# Substitutions in a nanobody designed against a MoaD/ThiS family protein

The target was a bacterial protein of the MoaD/ThiS family, possibly a single domain of it, and the binder was a nanobody (VHH). All structures and effects on binding came from computational prediction, and none was measured.

Target sequence: MESKHMVRLELYGMARHLVGAGDMRVPVAPDATVGALLREAARLAPALVGVVLEADGTPIAPNYVLLDGRGTAALDDPVSDGDRPCLFVLASGG

Starting nanobody: EVQLVESGGGVVQPGGSLRLSCAASGSIDSIDIMAWYRQAPGKQRELVALITRDGGTHSADSVKGRFTISRVNAKDTVYLQMNSLRPEDTALYYCYMFGRGDGPYVEYWGQGTLVTVSS

Co-folded model of the target and the binder:
């Protein structure tokens, strides 16, 4: 059996409200990217789709993924089970 | 413990300019997002502009081209340059910072500085 890594995706802003929790555990392959993580998150939490993430997991601007206070992450960046990625959602007013 | 202190608000005529400043009262190890929000009477608080640690910015459509957000990397300080002010920009402007030390992320909010645009 292929092993999976459980990545803890922290949720802030609207993402926290839509999911109803401060984080979610997302199973990913050992060599996953941030993009793969977010695609799986979108599948596990459909409430995020159309508001925070595109259906393919791409963040809807200006929403961000942050990696351990190192700034914003690119979708091709690697993510491991030791990372604590954070999906930060800004409410955009009119 | 850490508090955000805004300054620079005031009364200005339409077409005028103001520069808002916000600084943290203590040291925050890591701030990933700095932003300004505003709330006009009878309206919900809305994002005006943000700046990331990397220097990326976003502004609300209503202020794009007129307001510029900036930060000083060596300090926990954020600015909002507001040009071509309009009466609809009248609001209480709040500083916001989103950062992390040893634990989880913390949201920091200022008390607000009033901007009034009237003739």
């Amino acid at each position: 059996m292929e092993s999976k890594h459980m990545v803890r995706l922290e949720l802030y802003g609207m993402a926290r409200h839509l999911v109803g929790a401060g984080d979610m555990r997302v199973p990913v392959a050992p060599d996953a990217t941030v993009g793969a993580l977010l695609r799986e998150a979108a599948r596990l939490a459909p409430a995020l789709v159309g508001v925070v993430l595109e259906a393919d997991g791409t963040p809807i601007a200006p929403n961000y993924v942050l990696l351990d206070g190192r700034g914003t992450a690119a979708l091709d960046d690697p993510v491991s089970d030791g990372d604590r990625p954070c999906l930060f959602v800004l409410a955009s007013g009119g | 413990e850490v508090q955000l202190v805004e300054s620079g608000g005031g009364v200005v005529q339409p077409g005028g300019s103001l520069r808002l400043s916000c600084a943290a009262s203590g040291s925050i190890d890591s701030i990933d997002i700095m932003a300004w929000y505003r709330q006009a009477p009878g309206k919900q608080r809305e994002l005006v502009a943000l700046i990331t640690r990397d220097g990326g910015t976003h502004s609300a459509d209503s202020v794009k081209g007129r307001f510029t957000i900036s930060r000083v990397n060596a300090k926990d300080t954020v600015y909002l340059q507001m040009n071509s002010l309009r009466p609809e920009d009248t609001a209480l402007y709040y500083c916001y910072m989103f950062g992390r030390g040893d634990g989880p992320y913390v949201e920091y909010w200022g008390q607000g500085t009033l901007v009034t645009v009237s003739s």

The target site combined the strand residues Tyr64, Leu66, Cys86 and Phe88 with loops bearing Tyr12, Ala61 and Pro62, Leu67 to Thr72, and Leu90 to Ser92. Numbering runs sequentially along each chain, without an antibody scheme. Each variant was made from, and compared with, the best design so far, termed the current lead.

## Asp54→Glu

The Asp54→Glu substitution in CDR2 improved predicted binding. Aspartate had only grazed target Arg70, whereas glutamate lay against Gly71 and hydrogen-bonded to Thr72, including its backbone, plausibly through its longer reach. Elsewhere, the binder gained contacts with target Pro62 and Ala91 and lost some with Gly69, so the benefit may not have been purely local. The variant became the current lead.

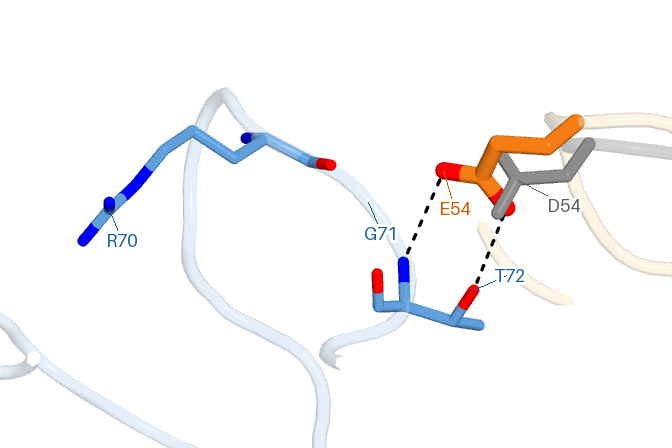
Asp54→Glu beside Arg70, Gly71 and Thr72, with the old side chain in gray, the new one in orange and target residues in blue. Only one of the repeated predictions is pictured each time, with dashes for its possible hydrogen bonds; the description keeps to bonds found in a majority of the models.

## Arg100→Tyr

Arg100→Tyr in CDR3 was expected to lower affinity for the target. In the current lead, arginine formed a salt bridge with target Asp68, despite lying near the like-charged Arg84. Neutral tyrosine could not preserve that pairing, and the variant could not be placed reliably on the target.

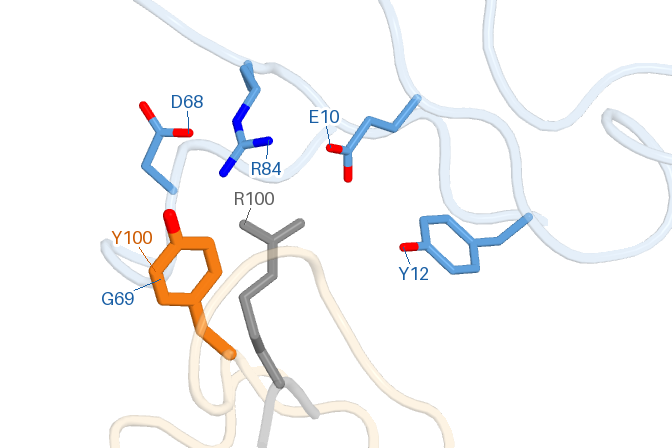
Arg100→Tyr with target Glu10, Tyr12, Asp68, Gly69 and Arg84.

## Leu50→Arg

Leu50→Arg in CDR2 greatly destabilized the modelled complex. Leucine had rested against target Pro62 and Tyr64, and no dependable arrangement emerged with arginine. A long, charged side chain was probably costly to bury against these rings.

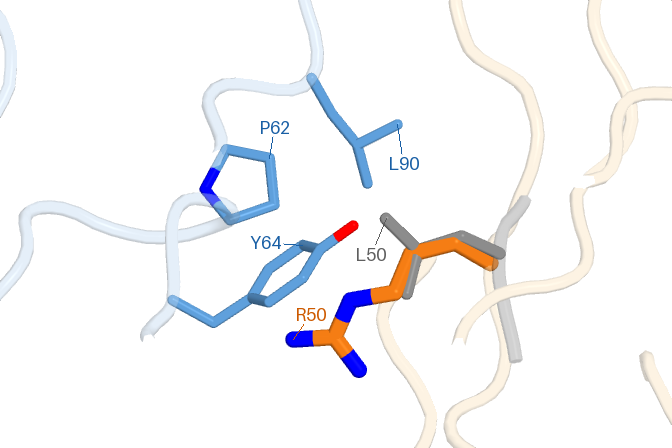
Leu50→Arg with target Pro62, Tyr64 and Leu90.

## His58→Tyr

His58→Tyr in CDR2 was unfavorable for predicted binding. Both rings contacted target Pro62, and binder Arg53 even regained a hydrogen bond to the Gly69 backbone. The contacts did not explain the decline.

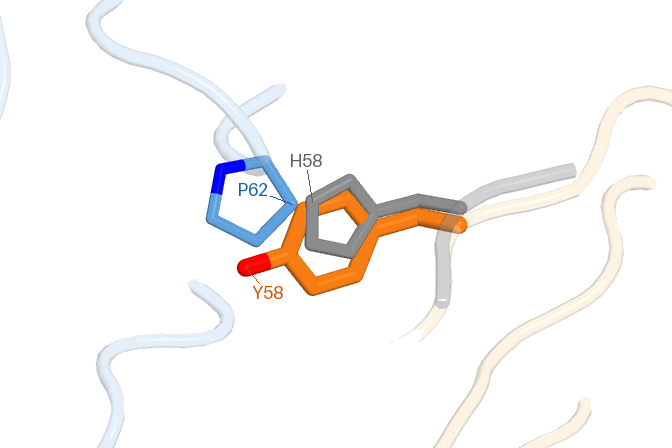
His58→Tyr beside target Pro62.

## Arg100→Gly

In the presence of Arg100→Gly, computed binding appeared diminished. Glycine has no side chain to pair with target Asp68 and may also have loosened CDR3, although the variant's position was too uncertain to separate these effects.

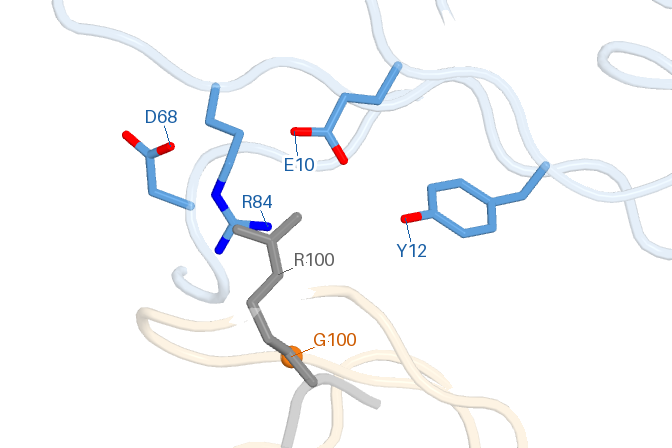
Arg100→Gly with target Glu10, Tyr12, Asp68 and Arg84.

## Glu54→Phe

Against the current lead, Glu54→Phe was predicted to leave the nanobody a far poorer binder. Phenylalanine could not reproduce glutamate's hydrogen bonds to target Thr72, and no reliable binding mode was found. A bulky, nonpolar ring seemed ill suited to this polar loop.

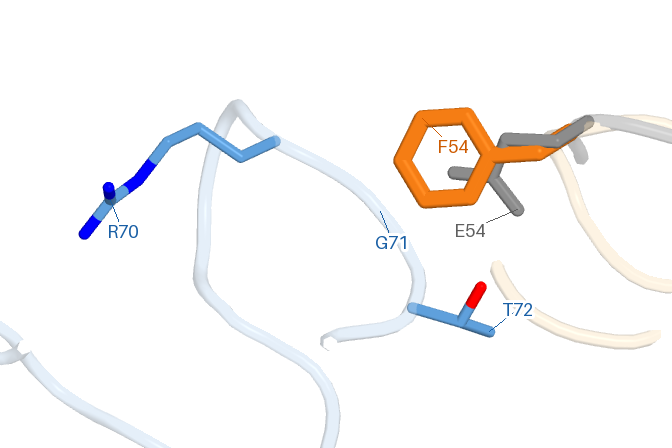
Glu54→Phe, laid onto the earlier design's pose, with target Arg70, Gly71 and Thr72.

## Pro104→Thr

With Pro104→Thr in CDR3, predicted binding held at about the same level. Proline had only brushed target Tyr12, and threonine made no lasting contact, suggesting a peripheral position. Binder Arg53 gained a hydrogen bond to the Gly69 backbone, without evident benefit. The current lead kept its proline.

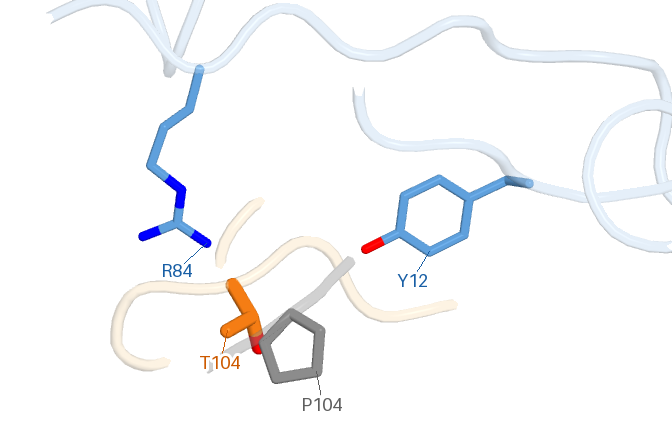
Pro104→Thr with target Tyr12 and Arg84.

## Tyr96→Leu

Tyr96→Leu in CDR3 was expected to weaken affinity. Tyrosine had lain against target Phe88 and Ala91, while the leucine variant could not be positioned with certainty. The smaller side chain may have failed to span the surface covered by the ring.

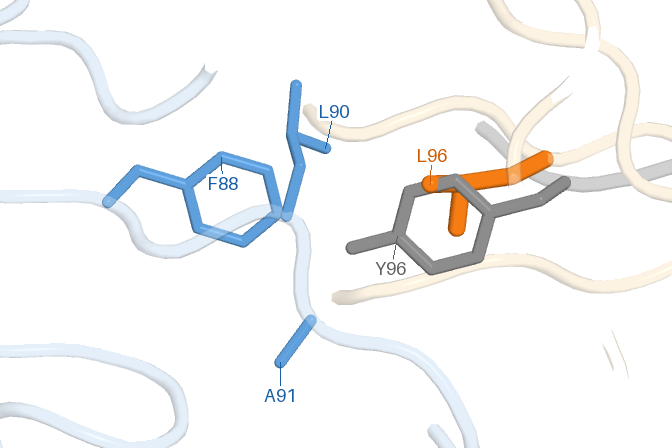
Tyr96→Leu with target Phe88, Leu90 and Ala91.

## His58→Leu

His58→Leu destabilized the modelled complex. Histidine's contact with target Pro62 gave way to an uncertain binding geometry. Since tyrosine had also fared worse, histidine's compact, polar ring may have suited this position better than a larger or more hydrophobic group.

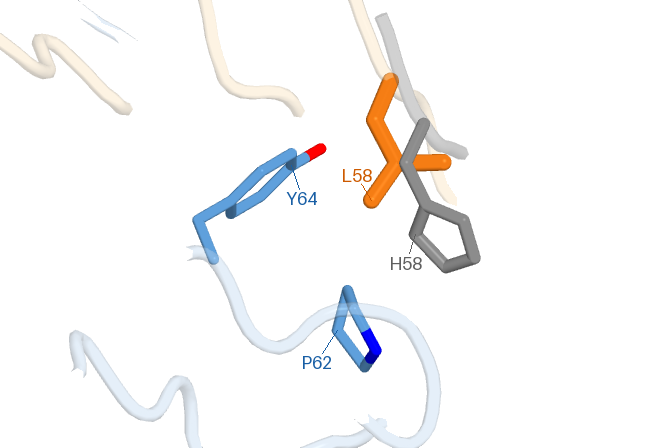
His58→Leu with target Pro62 and Tyr64.

## Arg100→His

Arg100→His was unfavorable for computed binding. Histidine, shorter than arginine and mostly uncharged at neutral pH, was an unlikely salt-bridge partner for target Asp68, and the complex was again poorly defined. In this background, every replacement tried had removed the positive charge and lowered predicted binding.

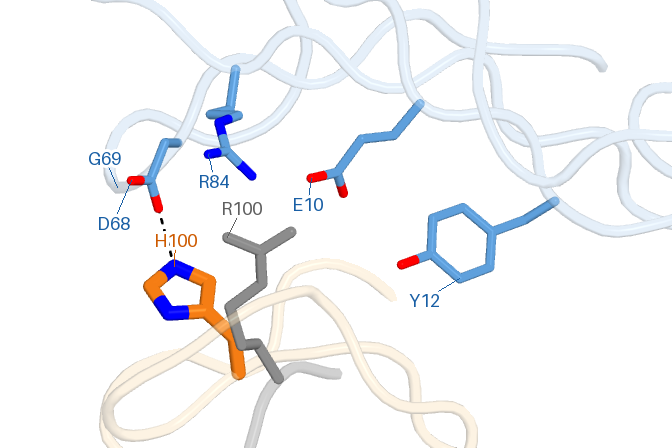
Arg100→His with target Glu10, Tyr12, Asp68, Gly69 and Arg84.

## Phe98→Ile

With Phe98→Ile in CDR3, predicted binding appeared greatly enhanced. Phenylalanine had touched target Tyr12, Leu66, Cys86 and Phe88, of which isoleucine retained only Leu66 and Phe88. Binder Ile33 shifted from Phe88 to Leu66 and Leu90, Asp32 reached Gly71, and Tyr37 lost its hold on Ala91.

The smaller, branched side chain may have let the surrounding residues settle more closely onto the hydrophobic strands, with overall fit mattering more than its own reach. This variant became the current lead.

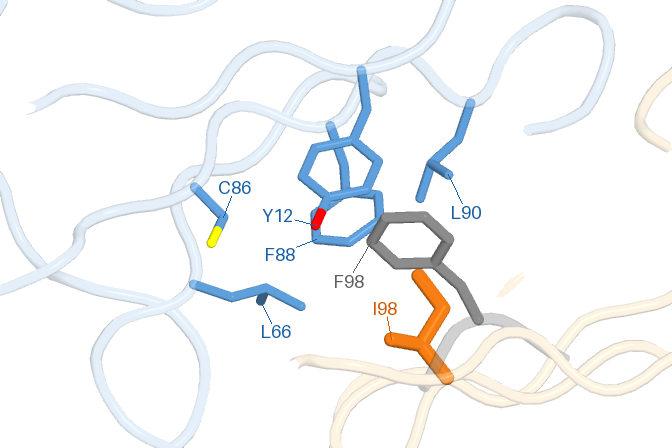
Phe98→Ile with target Tyr12, Leu66, Cys86, Phe88 and Leu90.

## Arg100→Tyr + Gly101→Arg

Against the current lead, Arg100→Tyr + Gly101→Arg in CDR3 was predicted to make the nanobody a better binder. Tyrosine gave up the salt bridge but still lay against target Asp68 and Gly69, and binder Tyr105 gained a contact with Leu67. Neither glycine nor arginine at position 101 engaged the target steadily.

Arg100→Tyr alone had been unfavorable before Ile98 was present, so either that change or Arg101, which restored the loop's net charge, may have altered its effect. Neither substitution could be credited separately, and both were carried forward.

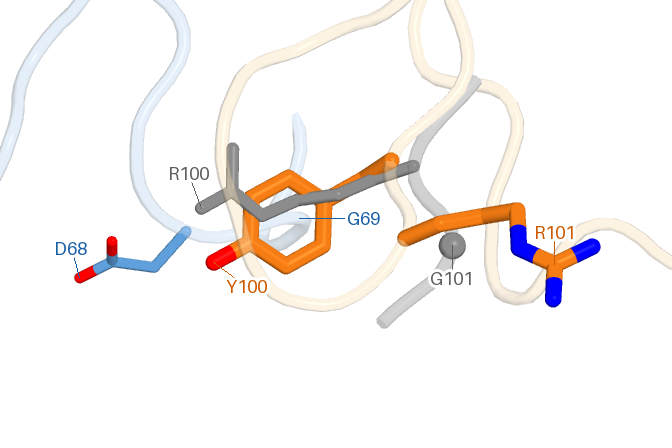
Arg100→Tyr + Gly101→Arg with target Asp68 and Gly69.

## Tyr100→Val

Predicted binding worsened with Tyr100→Val. Tyrosine had covered target Asp68 and Gly69, whereas valine made only glancing contact with Gly69. It was probably too short to lie along this loop.

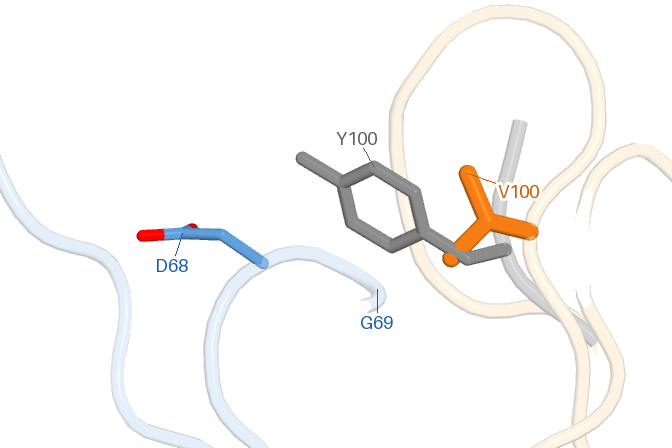
Tyr100→Val with target Asp68 and Gly69.

## Glu54→Ile

Glu54→Ile was expected to lower affinity sharply. Isoleucine kept no steady contact, forfeiting glutamate's interactions with target Gly71 and Thr72. Binder Ser30 and Asp32 also lost hydrogen bonds to the Gly69 and Gly71 backbone, and Arg53 no longer lay against Arg70. As with phenylalanine, a nonpolar residue seemed to unsettle binding at this loop.

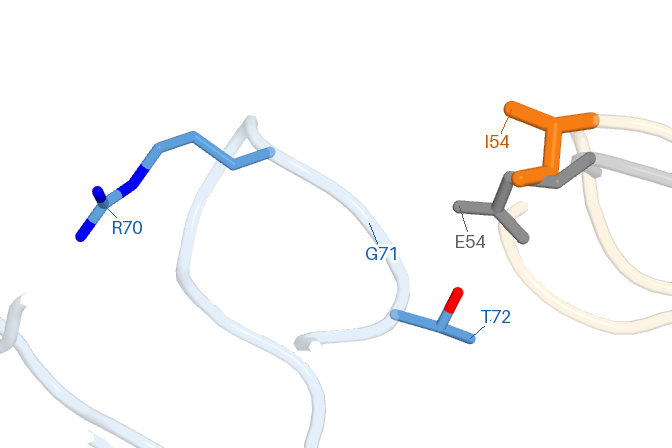
Glu54→Ile with target Arg70, Gly71 and Thr72.

## Glu107→Trp

Glu107→Trp in CDR3 strongly destabilized the predicted complex. Glutamate had rested against target Phe88, and the tryptophan variant had no well-defined placement. Although an indole might seem a good partner for phenylalanine, it may have been too bulky here, or the lost charge may have mattered.

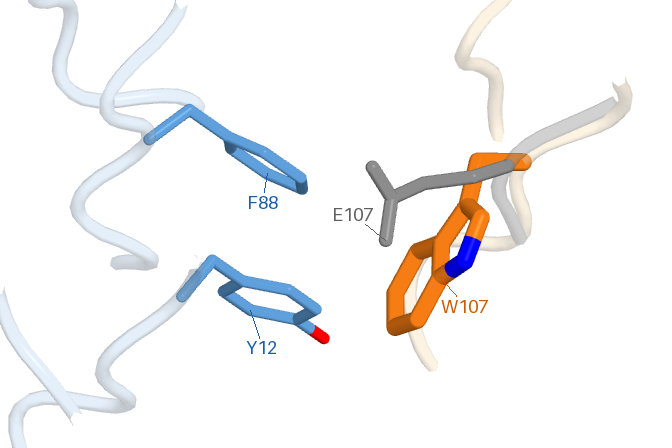
Glu107→Trp, laid onto the earlier design's pose, with target Tyr12 and Phe88.

## Glu54→Asp

Glu54→Asp, a return to the starting residue, was roughly neutral for computed binding. Aspartate did not maintain the contacts with target Gly71 and Thr72, so these were apparently dispensable in this background. Together with the phenylalanine and isoleucine results, this suggested that acidic or polar character mattered more than the particular hydrogen bonds. The current lead retained glutamate.

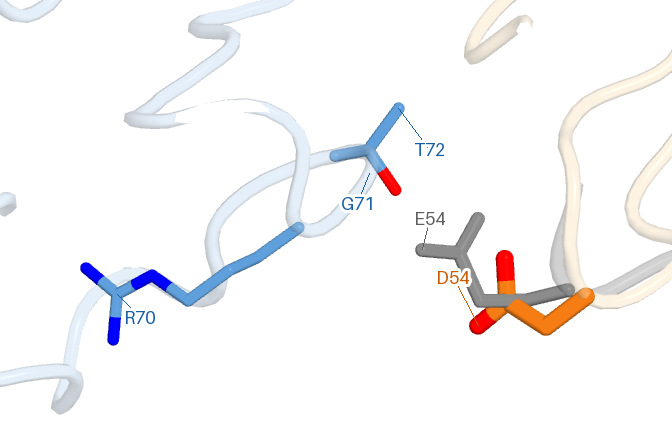
Glu54→Asp with target Arg70, Gly71 and Thr72.

## Tyr105→Leu

In the presence of Tyr105→Leu in CDR3, predicted binding appeared greatly diminished. Tyrosine had contacted target Leu66, Cys86 and Phe88 while also touching Leu67 and Gly69 and hydrogen-bonding to their backbone. Leucine kept the strand contacts and reached Tyr12, but lost those with the loop, and binder Ser30 lost its bond to Gly69.

New interactions of binder Ile33 with Thr72 and Tyr100 with the Asp68 backbone did not compensate. Tyrosine's ring and hydroxyl probably served to link the hydrophobic strands to the polar loop.

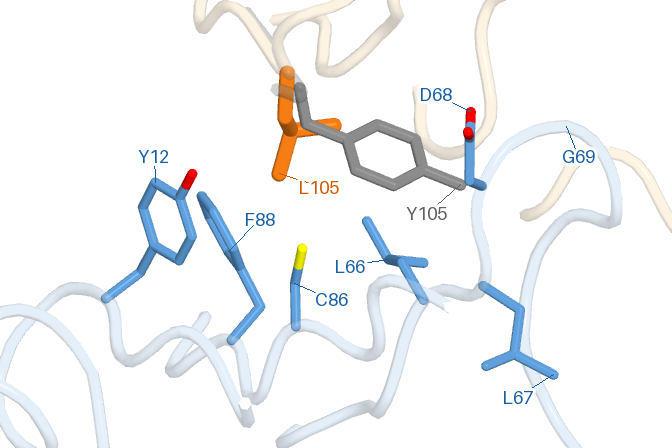
Tyr105→Leu with target Tyr12, Leu66 to Gly69, Cys86 and Phe88.

## The final design

The best design overall carried Asp54→Glu + Phe98→Ile + Arg100→Tyr + Gly101→Arg. It was predicted to bind far better than the starting nanobody, with a confidently modelled interface.

Final nanobody: EVQLVESGGGVVQPGGSLRLSCAASGSIDSIDIMAWYRQAPGKQRELVALITREGGTHSADSVKGRFTISRVNAKDTVYLQMNSLRPEDTALYYCYMIGYRDGPYVEYWGQGTLVTVSS

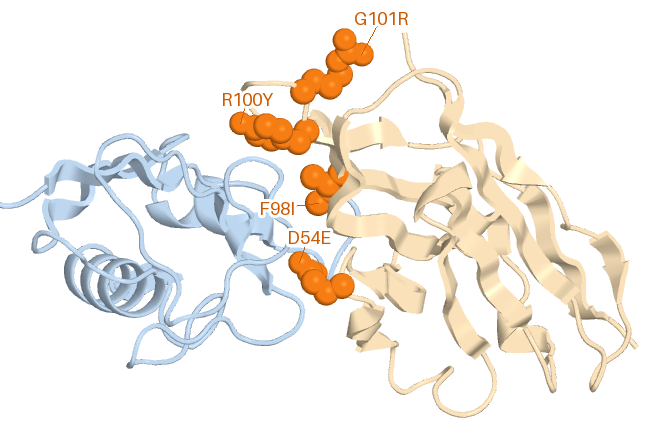
The whole final complex, with the target in pale blue, the binder in pale orange and the side chains that differ from the start as orange spheres.

## What the predictions favored at this site

On the hydrophobic surface formed by target Tyr64, Leu66, Phe88 and Leu90, the predictions favored well-fitted nonpolar groups: isoleucine over phenylalanine at binder position 98, leucine at 50 and the tyrosine ring at 96. Binder Ile33 also contacted this surface but was not varied. Histidine was preferred at binder position 58, against target Pro62, and glutamate at 107, against Phe88.

Along the target loop from Leu67 to Thr72, the predictions favored hydrogen bonding to the backbone, supplied by binder Tyr105 and accompanied by Ser30, Asp32 and Arg53. Binder position 54 called for an acidic residue among those tried. Position 100 needed a large side chain beside target Asp68: arginine in the earlier background, or tyrosine in the company of Ile98 and Arg101.

The changes most clearly to avoid, by these predictions, were arginine at binder position 50, hydrophobic residues at 54, tryptophan at 107 and leucine in place of Tyr105.